Antibody variants against an E. coli fructose-like EIIB protein

The target is PTS system fructose-like EIIB component 2, from Escherichia coli O6:H1: MTKIIAVTACPSGVAHTYMAAEALESAAKAKGWEVKVETQGSIGLENELTAEDVASADMVILTKDIGIKFEERFAGKTIVRVNISDAVKRADAIMSKIEAHLAQTA

The starting antibody Fv, numbered sequentially along each chain: VH: EVQLVESGGGLVQPGGSLRLSCAASGFAVSFFEMNWVRQAPGKGLEWVGQIDGNFLDPTTHYAESVKGRFTISRDDSKNSLYLQMNSLKTEDTAVYYCARFARFIPGVLEYWGQGTTVTVSS VL: DIVMTQTPLSLSVTPGQPASISCKSSQSLLDSNGKTYLNWVLQKPGQSPQRLIYEVSNRVSGVPDRFSGSGSGTDFTLKISRVEAEDVGVYYCMQVLDLYTFGQGTKLEIK

Predicted starting complex, target first:
């Protein structure tokens, strides 16, 4: 089973951070994939990714609008970067493109 | 093994055009921010422009010295990056490098090509 | 645009002696994530540039520990504790906070 992990953050640290997390979760689940999304909002890190989560993940999705804290955790992983607006509005397109990539490299 | 190989350099007259290519192997170019950097003879490094690593609908950015004259594009099916240079000036004479930078992740290596030489001369 | 200023622009060093290069940015390179985006790059004669140090003080794998970076905000320093013949080349500081800007370069030579 494909496992996706993600971290979302935005400059304000509020609504878009959490909307992106929900959208990414829903899109990955619609593909039948395992998914875990950490948010780095104004109240701090929530749903923090563990070392096991990172080790078992097939793809990492990071928002690029601001820098992600603790990015060193993802060293060696395949990472895609997305604008937070794309994560909110186009999560299905993100997952479809990931699916096509995974099919080519399998 | 990651490799970047630039090609397409040569001699061109002022006002002319030239297209540089950068063939990438060992990674998918569409996943990464890609940059062009140049170095005029006897001078320092100058960043020229980039195509960003946004997974959907990447955008390009340029140094002020080349904006409006240079265009960066990419062909994902050929895993290649391009620099279209128009309205060339003698001050555009340089070795041009394509490069993959990763400012955020300490374990991701930075890669540079060998460079290709552009000479703009009457 | 962020301007990067290096001093000195040229440095001639006896082998085994230390070297120090200063770099100043026109604005702080500290990002909201707590990281400072200042790199050091070396271009050896006849070679492509290569990164030595990222985020002020972190050596890239394979870079000897005689290279160290320090600084914060707008003021940064690269030190070579004991210069060796293989260290010749041009050293650039490089901001990577907002697009990219190189300093003018510091040419290191052995006397």
């Amino acid at each position: 089973m494909t496992k996706i992990i993600a971290v979302t953050a935005c400059p304000s640290g509020v609504a878009h951070t959490y909307m992106a997390a929900e959208a990414l979760e829903s899109a990955a689940k619609a593909k039948g994939w395992e998914v875990k999304v950490e948010t780095q909002g104004s109240i701090g890190l929530e749903n923090e990714l563990t070392a096991e989560d990172v080790a078992s993940a097939d793809m990492v999705i990071l928002t690029k609008d601001i820098g992600i804290k603790f990015e060193e955790r993802f060293a060696g992983k395949t990472i895609v970067r997305v604008n937070i607006s794309d994560a909110v509005k186009r999560a299905d397109a993100i997952m479809s493109k990931i699916e096509a990539h995974l099919a080519q490299t399998a | 093994e990651v490799q970047l190989v630039e090609s397409g350099g040569g001699l061109v007259q002022p006002g002319g055009s030239l297209r540089l290519s950068c063939a990438a192997s060992g990674f998918a170019v569409s996943f990464f921010e890609m940059n062009w950097v140049r170095q005029a003879p006897g001078k320092g490094l100058e960043w020229v422009g980039q195509i960003d690593g946004n997974f959907l609908d990447p955008t390009t950015h340029y140094a002020e010295s080349v904006k409006g004259r240079f265009t960066i594009s990419r062909d994902d099916s050929k895993n290649s990056l391009y620099l279209q240079m128009n309205s060339l000036k003698t001050e555009d004479t340089a070795v041009y490098y394509c490069a993959r930078f990763a400012r955020f992740i300490p374990g991701v290596l930075e890669y540079w090509g060998q460079g290709t030489t552009v000479t703009v001369s009457s | 645009d962020i301007v990067m200023t290096q001093t000195p622009l040229s440095l001639s060093v006896t082998p085994g002696q230390p070297a120090s290069i200063s770099c100043k940015s026109s604005q702080s390179l500290l990002d909201s994530n707590g990281k400072t985006y200042l790199n050091w790059v070396l271009q050896k004669p006849g070679q492509s540039p290569q990164r030595l140090i990222y985020e002020v003080s972190n050596r890239v794998s394979g870079v000897p520990d005689r290279f160290s970076g320090s600084g914060s905000g707008t003021d940064f320093t690269l030190k070579i504790s004991r210069v060796e013949a293989e260290d010749v080349g041009v050293y650039y500081c490089m901001q990577v906070l907002d697009l990219y800007t190189f300093g003018q370069g510091t040419k290191l030579e052995i006397k």

All structures and binding outcomes here are a model's predictions, and none has been measured.

1. What do heavy F31L and G53N do to the starting design? Result: computed binding goes up, and this variant becomes the template for further trials. In CDR-H1, phenylalanine rests against target M59, T78, V80 and H101, whereas leucine only grazes that area. In CDR-H2, glycine hardly reaches target R81, while asparagine lies against it and hydrogen-bonds to target K64. The asparagine's new contacts are a plausible source of the gain, but the two replacements are not separated here.

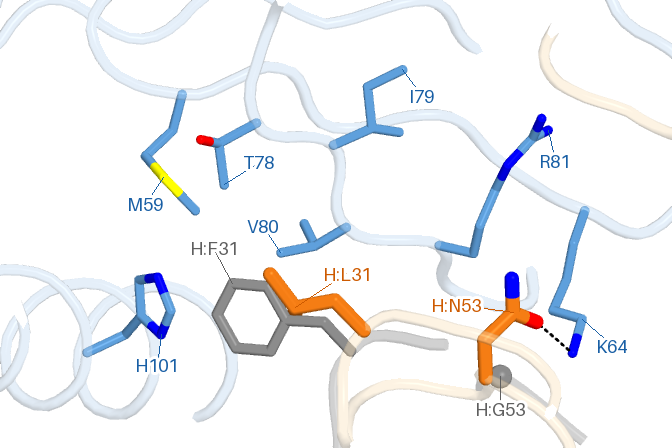
Heavy F31L and G53N near target K64, V80, R81 and H101, with old side chains gray, new ones orange and target residues blue. Only one of the repeated predictions is pictured each time, with dashes for its possible hydrogen bonds; the text counts only contacts that most of the models share.

2. How does the template respond to heavy D52W and L56I? Result: computed binding goes down sharply, and both are dropped. In the template, heavy D52 forms a salt bridge with target K64, and heavy L56 sits against target helix residues D86, R90, A93 and I94. The variant cannot be placed reliably, so crowding by tryptophan or a poor fit of isoleucine is only conjecture.

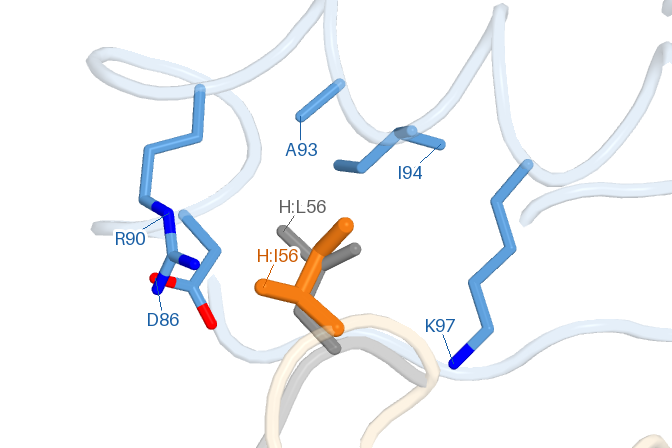
Heavy L56I beside target D86, R90, A93, I94 and K97.

3. What about heavy D52R, F55Q and L56Y? Result: computed binding goes far down, so the template stays. Heavy F55 normally nestles among target V80, V82, I94, K97 and I98, a largely hydrophobic patch that polar glutamine would probably suit less well. Arginine might also repel target K64. With no dependable pose, neither idea can be checked.

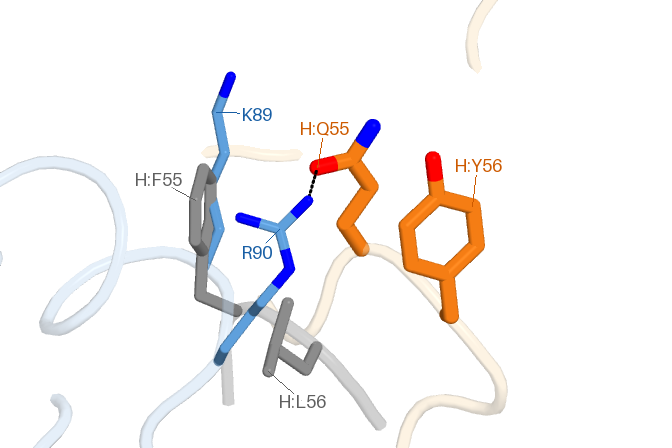
Heavy F55Q and L56Y near target K89 and R90, with the old binder laid onto the new pose.

4. What follows from heavy D52S, N53G and P106F? Result: computed binding goes down steeply, and none is kept. The first two remove side chains that bond to target K64, while the third replaces a CDR-H3 proline that just brushes target E72. The new arrangement is too uncertain for contacts to explain the loss.

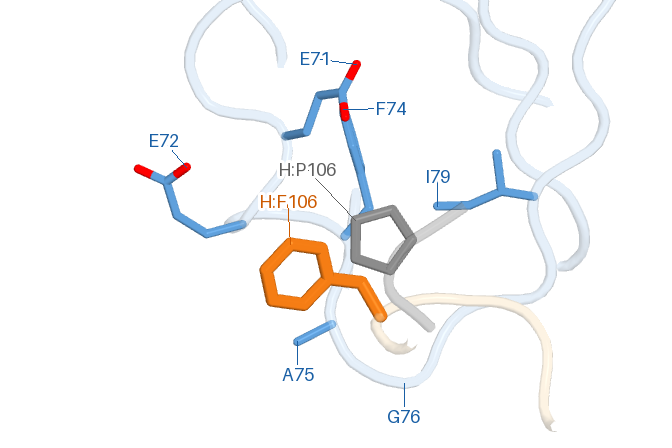
Heavy P106F with target E71, E72, F74, A75 and I79.

5. What does heavy L56V do alone? Result: computed binding goes down, and leucine stays. Valine keeps target I94 and makes a backbone hydrogen bond to target K97, but gives up the packing against target D86, R90 and A93. Heavy F55 also loses target V82. The shorter, beta-branched side chain seems unable to cover this helix face, and extra packing by heavy F104 does not compensate.

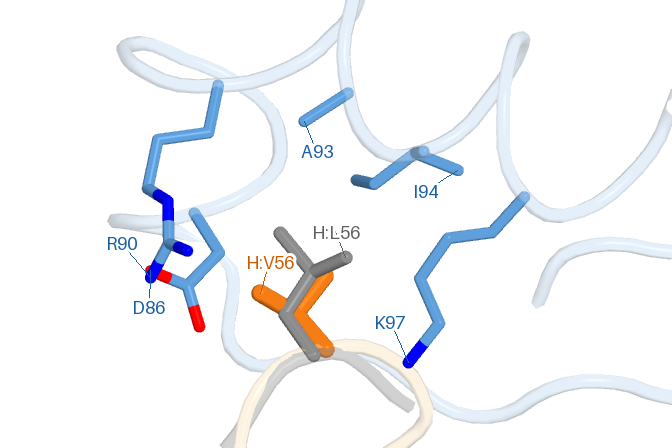
Heavy L56V beside target D86, R90, A93, I94 and K97.

6. How do heavy N54H and D57W fare? Result: computed binding goes down by a large margin, leaving the template as it is. Heavy N54 ordinarily leans on target K64, and heavy D57 pairs with target R90 despite the nearby negative charge of target D86. Tryptophan cannot make that salt bridge, which may matter, but no trustworthy pose emerges to show it.

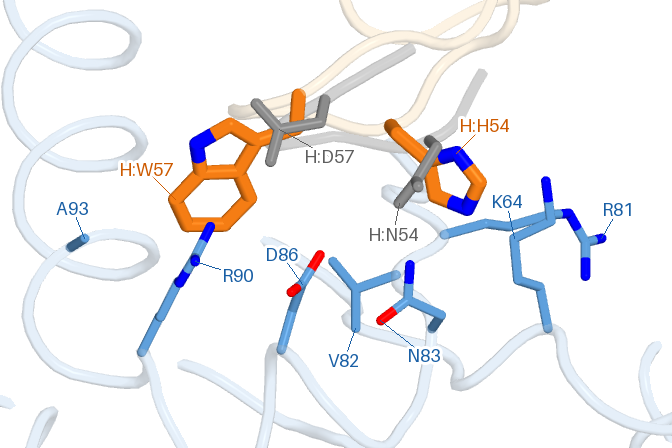
Heavy N54H and D57W with target K64, N83, D86 and R90.

7. What happens with heavy N54T, F55D and I105V? Result: computed binding goes down, and all three are set aside. The pose shifts. Threonine hydrogen-bonds to target N83 instead of resting on target K64, and valine meets target I79. Aspartate forms a salt bridge with target K97, but abandons target V80, V82, I94 and I98 and the backbone hydrogen bond to target R81. The new polar contacts probably cannot repay the lost hydrophobic packing.

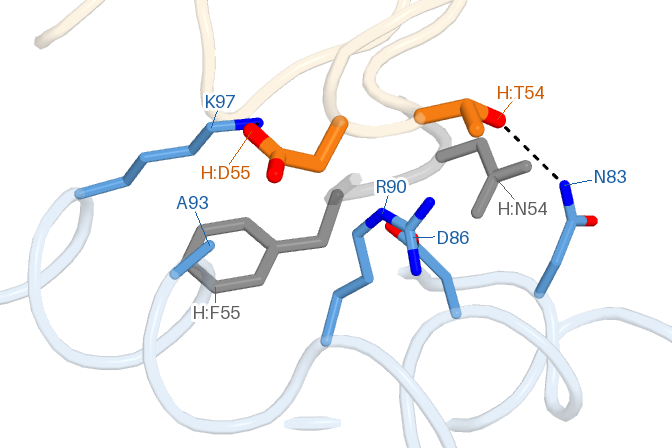
Heavy F55D and N54T near target N83, D86, R90 and K97, with the old binder laid onto the new pose.

8. What is the effect of heavy D52S by itself? Result: computed binding stays about level, and the template is retained. The salt bridge to target K64 gives way to a faint touch from serine. That charge pair therefore appears dispensable, and this replacement alone does not account for trial 4.

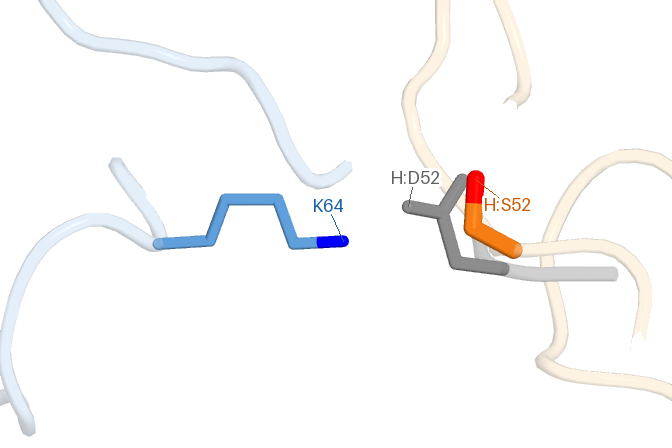
Heavy D52S next to target K64.

9. Where do heavy N53S, I105S and P106Y lead? Result: computed binding hardly moves, so none is carried forward. Heavy S53 keeps target R81 but lacks the hydrogen bond to target K64, and heavy 105 remains marginal. Tyrosine reaches much further than proline, lying against target E71, I79 and R81 and hydrogen-bonding to the last. Either gains and losses cancel, or these contacts count for little.

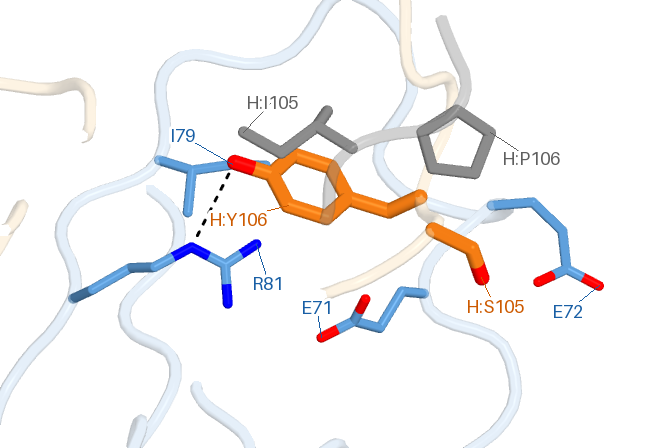
Heavy P106Y and I105S with target E71, E72, I79 and R81.

10. What comes of heavy N53G with heavy E110D? Result: computed binding goes down, and the template stands. Glycine loses the hydrogen bond to target K64 and most of the contact with target R81, while heavy L56 slips off target A93. Neither acid at heavy 110 holds a steady contact. Glycine is thus the likelier cause, though an indirect effect through CDR-H3 remains possible.

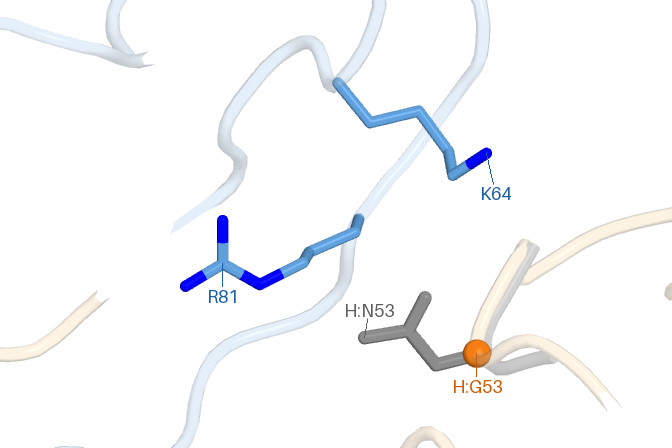
Heavy N53G near target K64 and R81.

11. What if heavy N54H is paired with heavy I105D? Result: computed binding goes down, and neither is adopted. Histidine stays against target K64 and adds hydrogen bonds to it and to target N83, but heavy N53 loses its packing on target R81. Aspartate gives up isoleucine's light touch on target E71 and R81, perhaps repelled by the glutamate. Either replacement could be responsible.

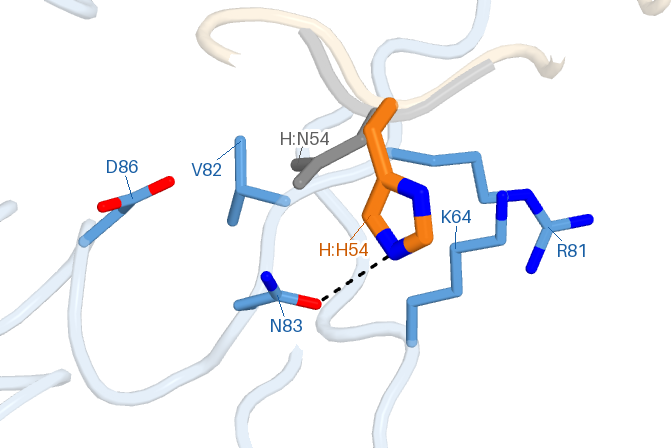
Heavy N54H with target K64, R81, V82, N83 and D86.

12. How does heavy F104D compare with the template? Result: computed binding is essentially unchanged, and phenylalanine remains. Its ring only skims target E71, whereas aspartate makes a backbone hydrogen bond to target R81. Tolerance of so different a side chain suggests that the ring contributes little in this template.

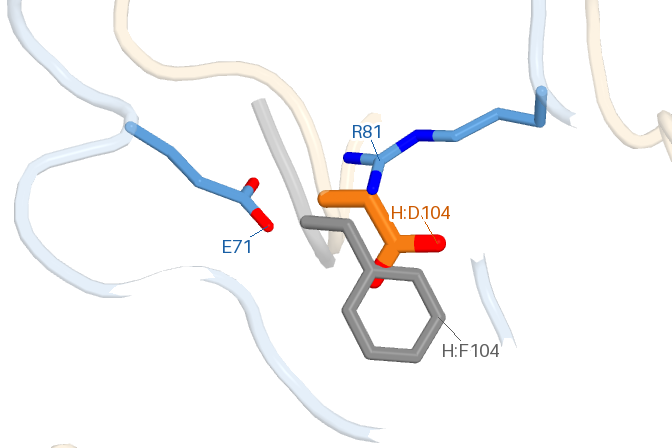
Heavy F104D beside target E71 and R81.

13. And heavy F104L? Result: computed binding again holds about steady, and the template does not change. Leucine makes no lasting target contact, so even the slight touch on target E71 disappears at no evident cost. This agrees with trial 12.

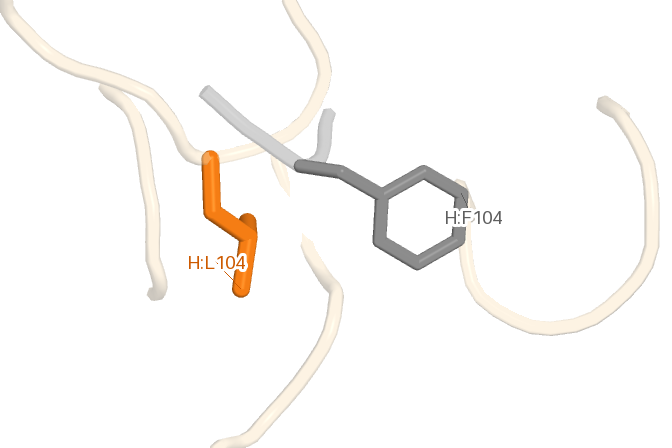
Heavy F104L, with the old binder laid onto the new pose and no target residue near enough to draw.

14. What do heavy N53S and light V60H bring? Result: computed binding stays much the same, and the pair is not kept. Serine loses the hydrogen bond to target K64 and only grazes target R81, while light 60 has no steady contact either way. Since variants with serine hold level and those with glycine fall, having a side chain at heavy 53 may matter more than that bond, perhaps by restraining the loop.

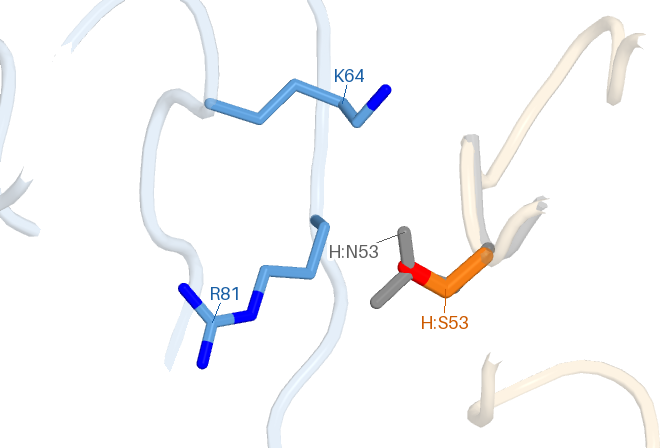
Heavy N53S near target K64 and R81.

15. How do heavy A28Y, L56M and P106Y work together? Result: there is little change in computed binding, so the template stays. Methionine covers target D86, R90, A93 and I94 as leucine does, which fits a need for reach there. Heavy Y28 settles against target H101 and T105, and heavy Y106 against target A75. Both replace glancing contacts, without a net benefit.

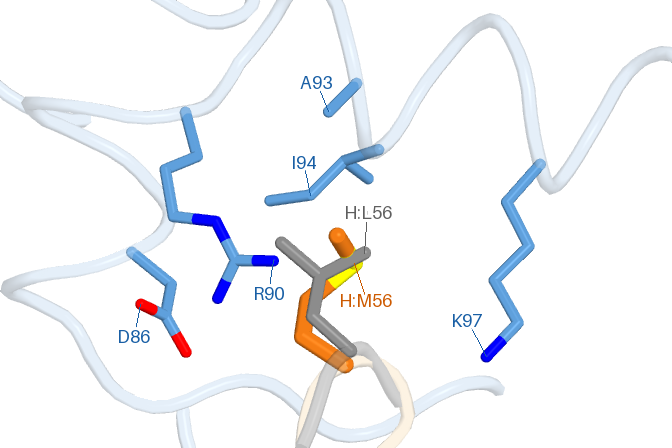
Heavy L56M beside target D86, R90, A93, I94 and K97.

16. What about heavy D52S and P106K with light N33D? Result: computed binding goes down, and all are discarded. Serine loses the salt bridge to target K64, a loss tolerated in trial 8, which points to the other replacements or the combination. Lysine loses proline's faint touch on target E72, and light 33 has no steady contact before or after. The contacts do not explain the drop.

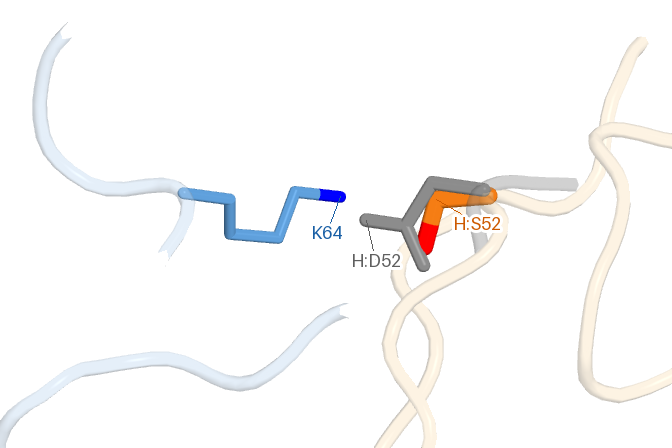
Heavy D52S with target K64.

17. What happens with heavy S30M, heavy R103Q and light V60H? Result: computed binding goes up, and all three enter the template. None of the old residues contacts the target steadily. Now methionine lies against target H101 and glutamine makes a backbone hydrogen bond to target R81, while light H60 remains unengaged. Heavy F104 gains packing on target E71, A75 and I79, and heavy D57 is no longer close to target D86. A better-seated CDR-H3 may contribute, but no replacement can be credited alone.

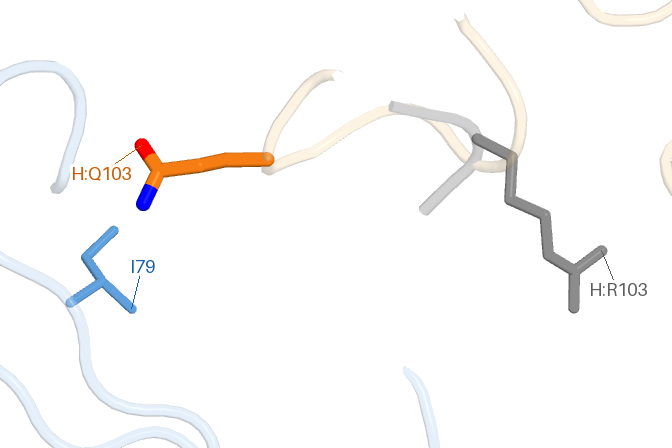
Heavy R103Q near target I79, with the old binder laid onto the new pose.

18. What does heavy F101E do to this template? Result: computed binding goes up slightly, and the replacement is kept. Neither phenylalanine nor glutamate at this CDR-H3 position holds a target contact, and heavy D57 returns near the like charge of target D86. The contacts leave the small gain unexplained.

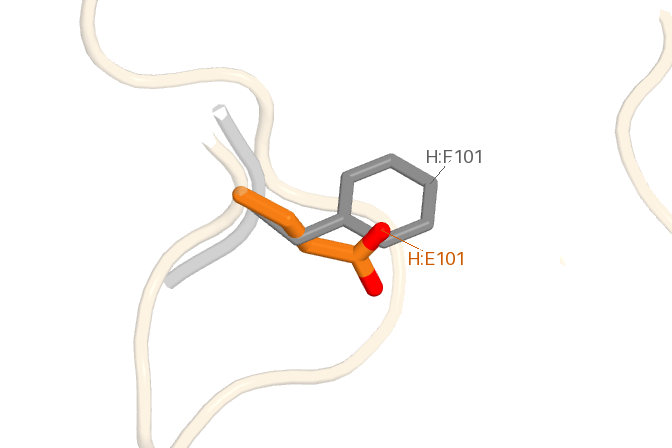
Heavy F101E, with no target residue near enough to draw.

The best design carries heavy S30M, F31L, G53N, F101E and R103Q with light V60H, and its computed binding is far above that of the start: VH: EVQLVESGGGLVQPGGSLRLSCAASGFAVMLFEMNWVRQAPGKGLEWVGQIDNNFLDPTTHYAESVKGRFTISRDDSKNSLYLQMNSLKTEDTAVYYCAREAQFIPGVLEYWGQGTTVTVSS VL: DIVMTQTPLSLSVTPGQPASISCKSSQSLLDSNGKTYLNWVLQKPGQSPQRLIYEVSNRHSGVPDRFSGSGSGTDFTLKISRVEAEDVGVYYCMQVLDLYTFGQGTKLEIK

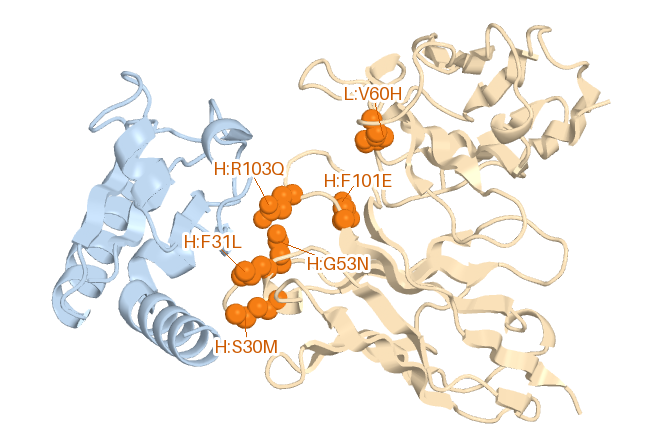
The whole final complex, with the target pale blue, the binder pale orange and side chains that differ from the start as orange spheres.

What, then, does this target want from a binder? The predictions favor an interface built around heavy CDR-H2. In the confidently modelled final complex, heavy F55 sets its aromatic ring among target V80, V82, I94, K97 and I98 and pairs its backbone with that of target R81. Heavy 56 appears to need a long aliphatic side chain, leucine or methionine, to span the target helix from D86 to I94. Heavy 53 suits a small polar residue, asparagine or serine, near target K64 and R81. Heavy N54 on target K64 and heavy D57 on target R90 seem worth keeping, although they are only replaced in combinations.

Around this core, the favored design places hydrophobic side chains: heavy M30 on target H101, heavy L31 on target V80, and heavy F104 on target E71, F74, A75 and I79. Heavy 104 tolerates replacement while loosely engaged, but is untested once packed.

The predictions disfavor valine at heavy 56. On the less certain evidence of combined replacements, they also disfavor polar residues at heavy 55, glycine at heavy 53, and tryptophan or arginine at heavy 52. Added contacts alone do not ensure that computed binding goes up.